Binder variants against the sporulation lipoprotein YhcN/YlaJ

The target is the sporulation lipoprotein YhcN/YlaJ from Virgibacillus.

Target sequence: MNSYQILFTLGIIFFLFGCNPNTDSDPSQNGQIDGVNFTNISTEASIDQSVSNSAKQSLSQHKEITNIYAVNTEGDLVIAIEVHHNERFKLAKIRKNLHKKMEKVFRDHKVQLSTDQKIVIETKRLEKQIQNRDISKKKLEKEVKHLIKLMNEQT

Starting minibinder sequence: SREELIEKYKDPDALREKVMEIVKKHDDLSEEKAEKVVDAFMEFRRKNVRKFEEPEDFMDKLFDRLEEEFKLSPHFYAELYGMEEVIFYAGKRQ

Predicted complex (target, then binder):
Amino acid sequence: MNSYQILFTLGIIFFLFGCNPNTDSDPSQNGQIDGVNFTNISTEASIDQSVSNSAKQSLSQHKEITNIYAVNTEGDLVIAIEVHHNERFKLAKIRKNLHKKMEKVFRDHKVQLSTDQKIVIETKRLEKQIQNRDISKKKLEKEVKHLIKLMNEQT
Amino acid sequence: SREELIEKYKDPDALREKVMEIVKKHDDLSEEKAEKVVDAFMEFRRKNVRKFEEPEDFMDKLFDRLEEEFKLSPHFYAELYGMEEVIFYAGKRQ
């Protein structure tokens, strides 16, 4: 393949990306056809997030959810979810039902589930810090306890 | 779709194969022990699913049954819970 054909091929791929409005330019939109936005944190990370990943995977079946964030320590699991705008009238029922399900599955953790935007933002931030290896295990434990305290003060 | 999966898993052999896959994915068990887990799952569901009106109540009792005899990963239970309506309605059906 000569240089002309390589440049033409790369240009076509670039145009196809720009013409794909259904899949990846807006997290709230790319899950509306087939799924829910979430990120599995690598099992090779220094802080084991396999419980959080399983929680996100199991919750992704729920089409009312647009985004799921979760972090865990050995003893705590914090889940924060965002729902479609048209589901906001049922938000308390959605939160209560999903919290009960997660408590039954993850019996060895204290499970907290929130739809509060401040908790969503903080949980997402912690996920990124773990993924980027920007937080120690000890610091994560302190941040998670602080987050749970914040969640409990809001009830 | 959920409805297509419900129809697929009306076949007990298909469901058995799926549950065996999930067990082997998440637990390091001998083949014999994995077969016992799947047997307990299929037998409890066969005997009890029609006694329940809601999937959550059935799944809670199913999980209690499995925990009586086996020590299984929470990841196994999480994946089964992700299929709770499929497992329940495929078994409850006419």

Every structure and binding outcome here is a prediction drawn from a modelled interface, not a measurement.

What is the net effect on binding when the starting binder, the first incumbent, receives the replacement Ala78 to Glu? A large loss is predicted. Ala78, on helix 5, only grazes the target's Ser54, Ser58, Val105 and Phe106, and the mutant cannot be placed reliably. A long, charged side chain probably does not fit this partly nonpolar spot.

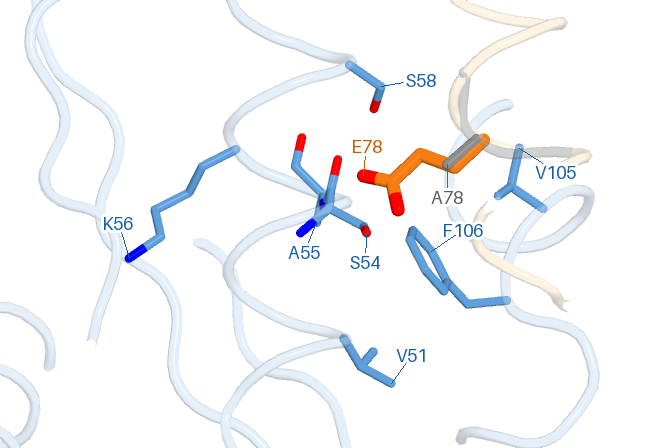
Ala78 to Glu laid onto the incumbent's pose, with the old side chain gray, the new one orange, and target residues including Ser54, Ser58, Val105 and Phe106 blue. In every panel, a dashed line is a polar contact in that particular model; the text follows the consensus of the predictions, so the two can differ.

If only mutants with better predicted binding qualify, does Pro74 to Gly? It does not; computed binding falls steeply. Pro74, on helix 5, rests against the target's Phe106, and with glycine no dependable complex emerges. Losing the ring plausibly costs both nonpolar surface and backbone rigidity.

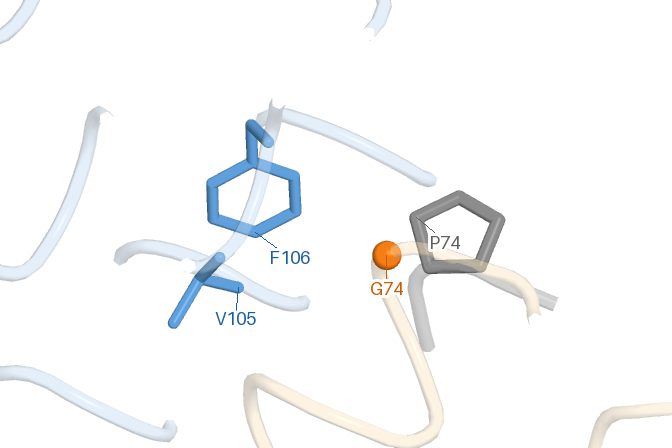
Pro74 to Gly beside target Val105 and Phe106.

How does a mutant combining Arg2 to Ser, His75 to Asn and Ala78 to Ser compare with the incumbent? It is predicted to bind far more weakly. Arg2, on helix 1, merely brushes the target's Gln61, whereas His75, on helix 5, lies against target Ser50, Val51 and Ser54 and hydrogen-bonds to Ser54. The mutant's placement is uncertain, and no single replacement can be blamed.

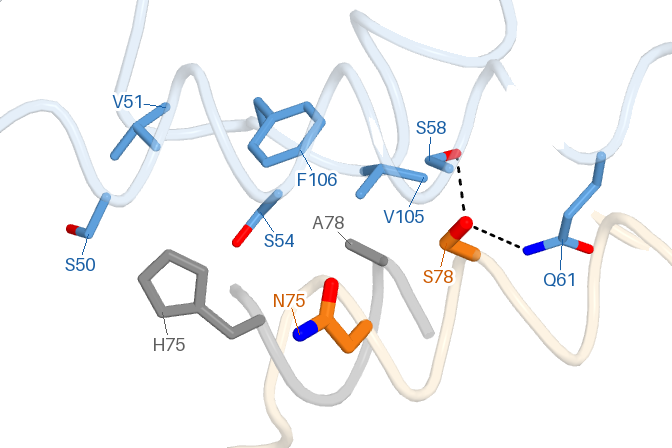
Ala78 to Ser and His75 to Asn near target Ser50, Val51, Ser54 and Ser58.

Is Tyr77 to Val likely to make the binder stickier? No, it is predicted to be less sticky. Tyr77, on helix 5, just reaches the target's Val105. The shorter valine may fall short and is less suited to a helix, though there is no trustworthy pose to check.

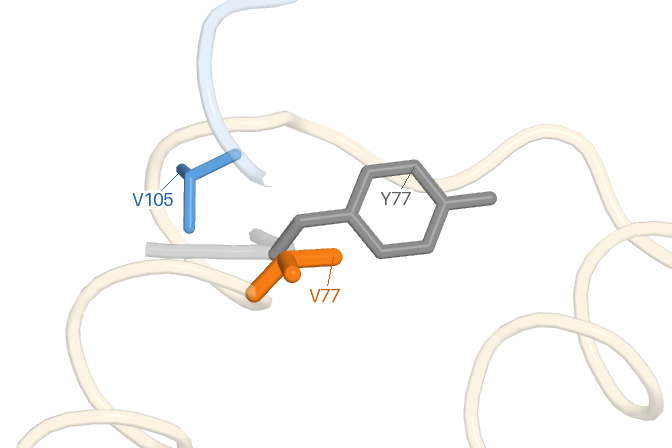
Tyr77 to Val beside target Val105.

Is Glu84 to Leu expected to increase affinity? No; a large decrease is expected. Glu84, on helix 5, forms a salt bridge with the target's Lys101. Leucine cannot pair with that charge, which may be why the mutant finds no settled position.

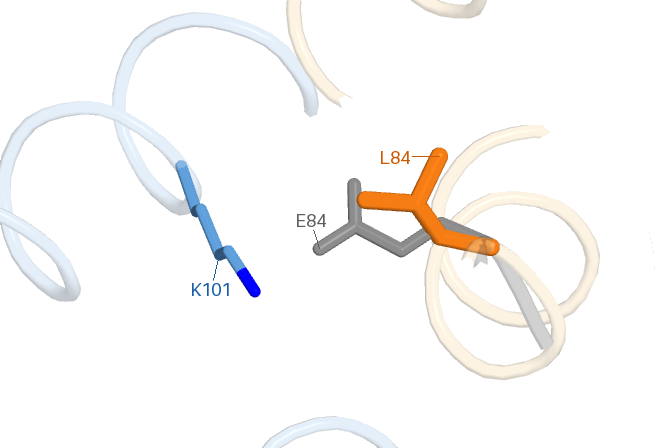
Glu84 to Leu laid onto the incumbent's pose, beside target Lys101.

Does pairing Arg2 to Ser with Pro74 to Asn damage binding? It does; modelled binding suffers badly. No clear pose remains. Arg2 has only a glancing contact, so placing a polar amide by the target's Phe106 is the likelier cause, although this mutant does not separate the two.

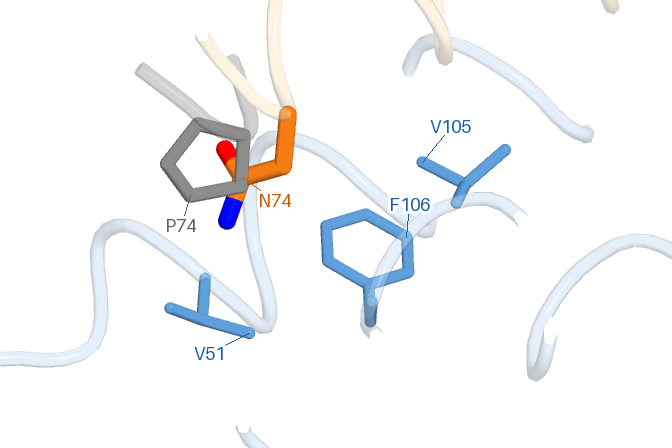
Pro74 to Asn near target Val51, Val105 and Phe106.

What is the net effect of Pro74 to His? A large loss in predicted binding. Proline's fit against the target's Phe106 gives way to an uncertain arrangement, suggesting that a bigger, polar ring cannot stand in for a compact, nonpolar one.

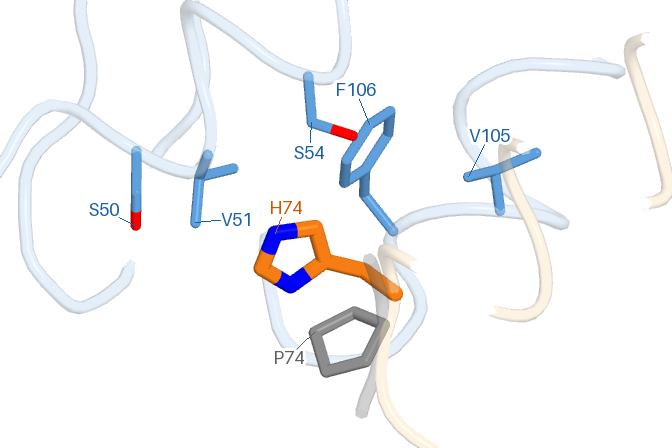
Pro74 to His near target Val51, Ser54, Val105 and Phe106.

Does the combination of Asp60 to Glu, His75 to Pro and Gly82 to Ser qualify as an improvement? It does not; predicted binding drops sharply. Asp60, on helix 4, leans on the target's Lys104, and Gly82, on helix 5, skims target Ser58 and Gln61. The mutant has no reliable placement. Proline cannot make histidine's hydrogen bond and may distort the helix, but any of the three could contribute.

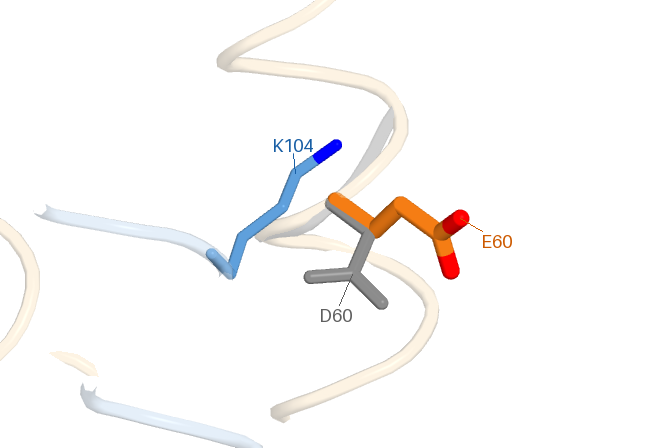
Asp60 to Glu laid onto the incumbent's pose, beside target Lys104.

How does the His75 to Glu mutant bind compared with the incumbent? Far more weakly, according to the prediction. No convincing complex forms, perhaps because a flexible acid covers the target's Ser50 and Val51 less well than a flat ring does.

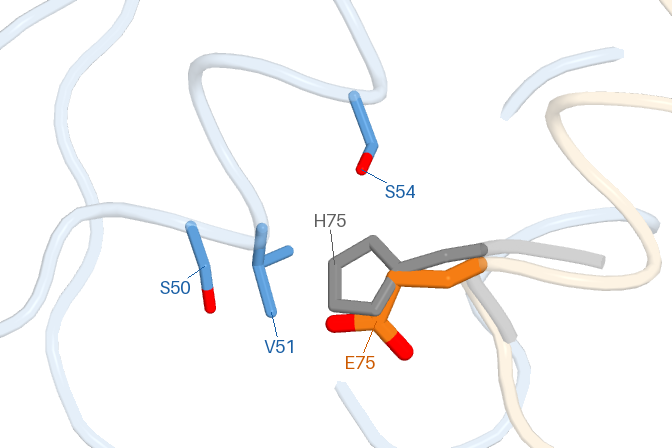
His75 to Glu beside target Ser50, Val51 and Ser54.

Is His75 to Gln likely to make the binder stickier? No, the prediction is that it becomes much less sticky. Glutamine is neutral and could hydrogen-bond to the target's Ser54, yet the pose is again unresolved. This points to the missing ring, beyond any penalty for charge.

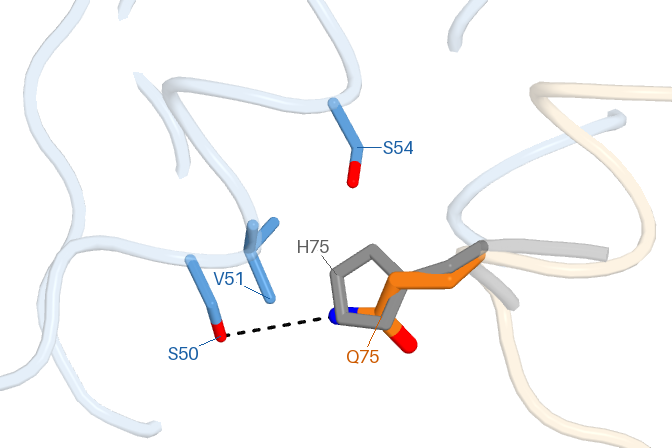
His75 to Gln beside target Ser50, Val51 and Ser54.

Is Tyr77 to Trp expected to increase affinity? Yes, an increase is expected, and this mutant becomes the incumbent. The larger ring presses against the target's Val105, which tyrosine scarcely reaches. Binder Ala78 gains packing with target Ser54 and a backbone hydrogen bond to Ser58, while His75 loses its packing with Ser54. Better cover of the nonpolar valine plausibly explains the gain.

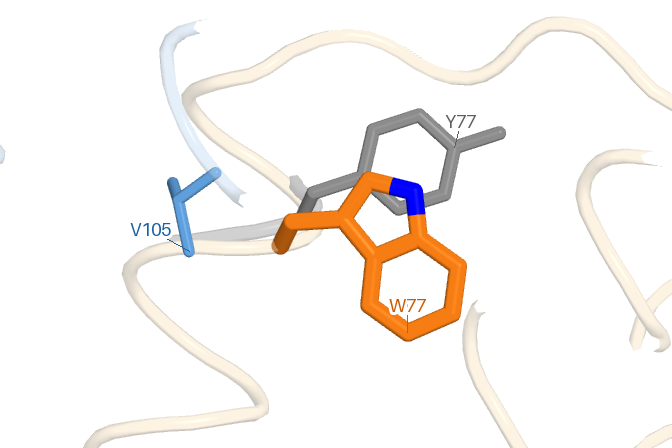
Tyr77 to Trp beside target Val105.

Does Glu56 to Asp damage binding? It does not; predicted binding improves, and Asp56 joins Trp77 in the incumbent. Glu56, on helix 4, hardly meets the target's Lys101, whereas aspartate forms a salt bridge with it. The charge is unchanged, so the shorter side chain presumably positions it better.

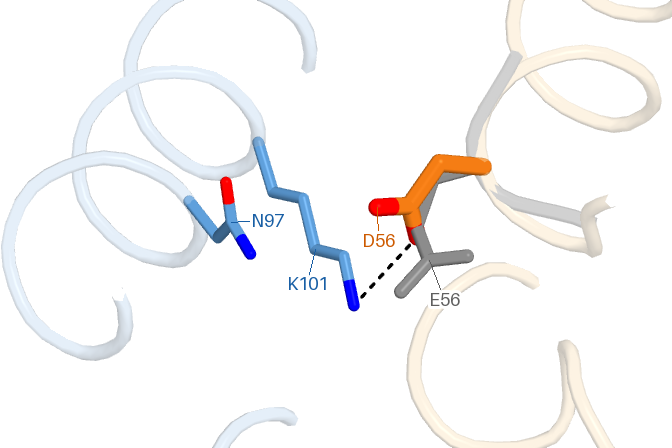
Glu56 to Asp near target Asn97 and Lys101.

What is the net effect of Glu67 to His, Trp77 to Phe and Tyr81 to Val together? A predicted gain in binding, and all three are carried forward. Glu67, on helix 4, has no lasting contact in the incumbent, but histidine lies against the target's Arg107 and hydrogen-bonds to it and to the Lys104 backbone. Phe77 keeps the contact with target Val105. On helix 5, Val81 trades tyrosine's packing with Val105 for target Ser58 and Lys101, with a backbone hydrogen bond to Gln61. The binder shifts and Ala78 loses its bond to Ser58. The credit cannot be divided among the replacements.

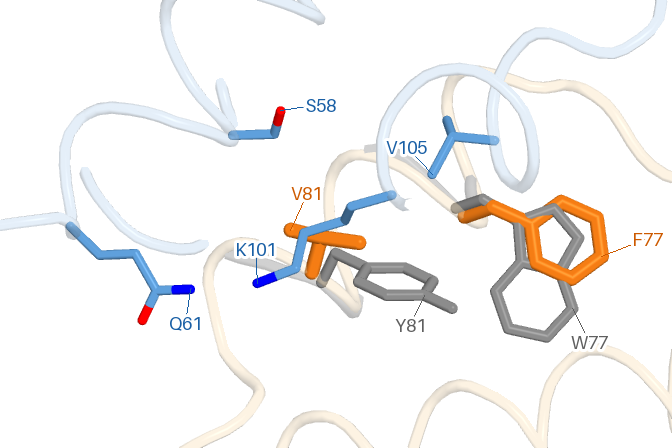
Tyr81 to Val and Trp77 to Phe, with the old binder laid onto the new pose, near target Ser58, Gln61, Lys101 and Val105.

Does Glu69 to Asn with Phe77 to Tyr qualify as an improvement? It qualifies; computed binding goes up, making this the incumbent. Position 69, on helix 4, makes no stable target contact before or after, and either ring at 77 rests on the target's Val105. The pose moves, but these contacts do not explain the gain.

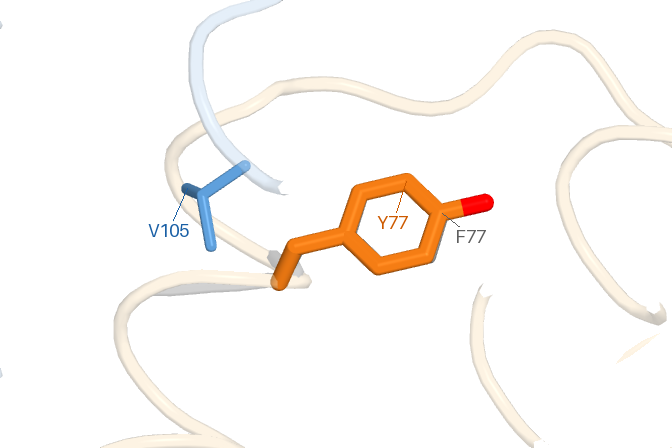
Phe77 to Tyr beside target Val105.

How does the His75 to Tyr mutant compare? It is predicted to bind about as well as the incumbent, which stays. In a shifted pose, tyrosine covers the target's Ser50, Val51 and Ser54 without histidine's hydrogen bond, and binder Ala78 loses its packing with Ser54. An aromatic ring seems to matter more here than that bond.

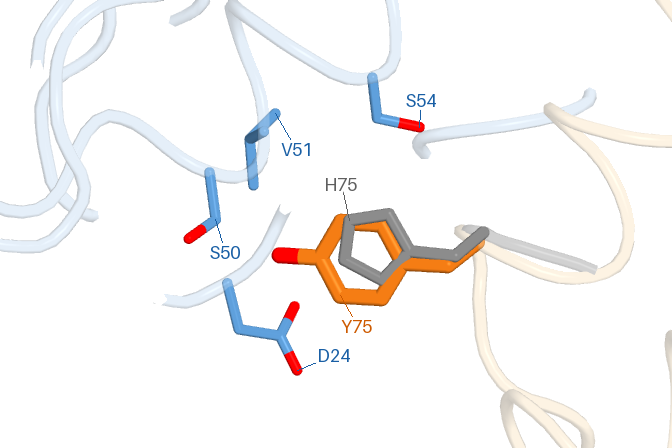
His75 to Tyr near target Asp24, Ser50, Val51 and Ser54.

Is Glu84 to Asp likely to make the binder stickier? No, it is modelled as far less sticky. Aspartate keeps the salt bridge to the target's Lys101 and adds a hydrogen bond to Gln61. The binder moves, its Asp60 and Ala78 gain contacts, and Val81 leaves target Ser58 for Val105. The shorter acid may force a poorer fit, but the contacts alone do not account for the loss.

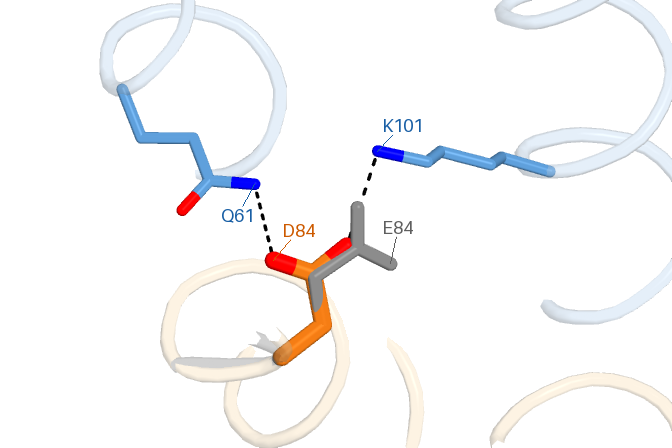
Glu84 to Asp, with the old binder laid onto the new pose, near target Gln61 and Lys101.

Is Pro74 to Ile expected to increase affinity? No; a steep decrease is expected. Isoleucine still meets the target's Phe106 but exchanges Val105 for Val51. As the binder shifts, Tyr77 loses Val105, His67 loses its bond to the Lys104 backbone, and Asp64 switches its salt bridge from target Lys104 to Arg107. New contacts at binder Asp60 and Ala78 apparently do not compensate, suggesting that proline's shape helps seat both helices.

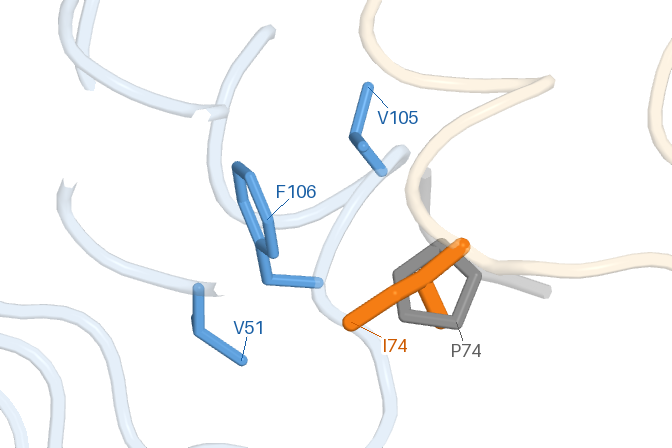
Pro74 to Ile near target Val51, Val105 and Phe106.

Does combining Phe63 to Lys, Asp64 to Pro and Ala78 to Leu damage binding? It does; predicted binding suffers severely. On helix 4, Phe63 lies against the target's Lys104 and Val105, and Asp64 pairs with Lys104, while on helix 5 Ala78 sits against target Ser54. The mutant yields no credible pose. Charge repulsion, a kinked helix lacking its salt bridge, and crowding by leucine are all possible causes.

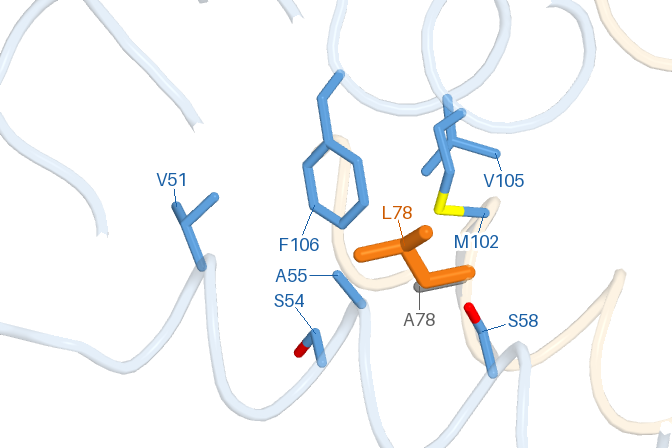
Ala78 to Leu laid onto the incumbent's pose, near target Ser54, Ser58, Met102, Val105 and Phe106.

The best design overall carries Glu56 to Asp, Glu67 to His, Glu69 to Asn and Tyr81 to Val, with tyrosine back at position 77. It is predicted to bind far better than the start, and its interface is modelled with confidence.

Final sequence: SREELIEKYKDPDALREKVMEIVKKHDDLSEEKAEKVVDAFMEFRRKNVRKFEEPDDFMDKLFDRLHENFKLSPHFYAELVGMEEVIFYAGKRQ

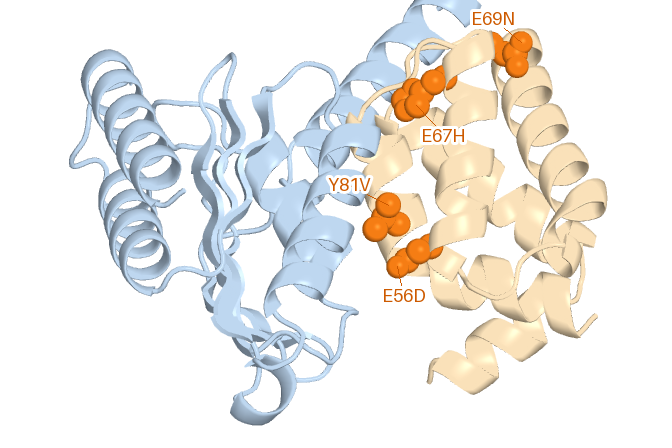
The final complex, with the target pale blue, the binder pale orange, and side chains that differ from the start as orange spheres.

Against this target, the predictions favor a binder whose helices 4 and 5 combine close packing with well-placed acids. Asp56 and Glu84 pair with the target's Lys101, and Asp60 and Asp64 with its Lys104. Length matters as well as charge, with the shorter acid preferred at 56 and the longer at 84. Packing comes from Phe63 and an aromatic residue at 77 on target Val105, proline at 74 on Val105 and Phe106, histidine or tyrosine at 75 on Ser50 and Val51, and a small alanine at 78 on Ser54. His67, by target Arg107, and Val81, by Ser58 and Lys101, belong to the favored design, though neither is tested alone. The predictions argue against replacing Pro74 or Glu84, giving up the ring at 75 or 77, or putting a long, charged side chain at 78.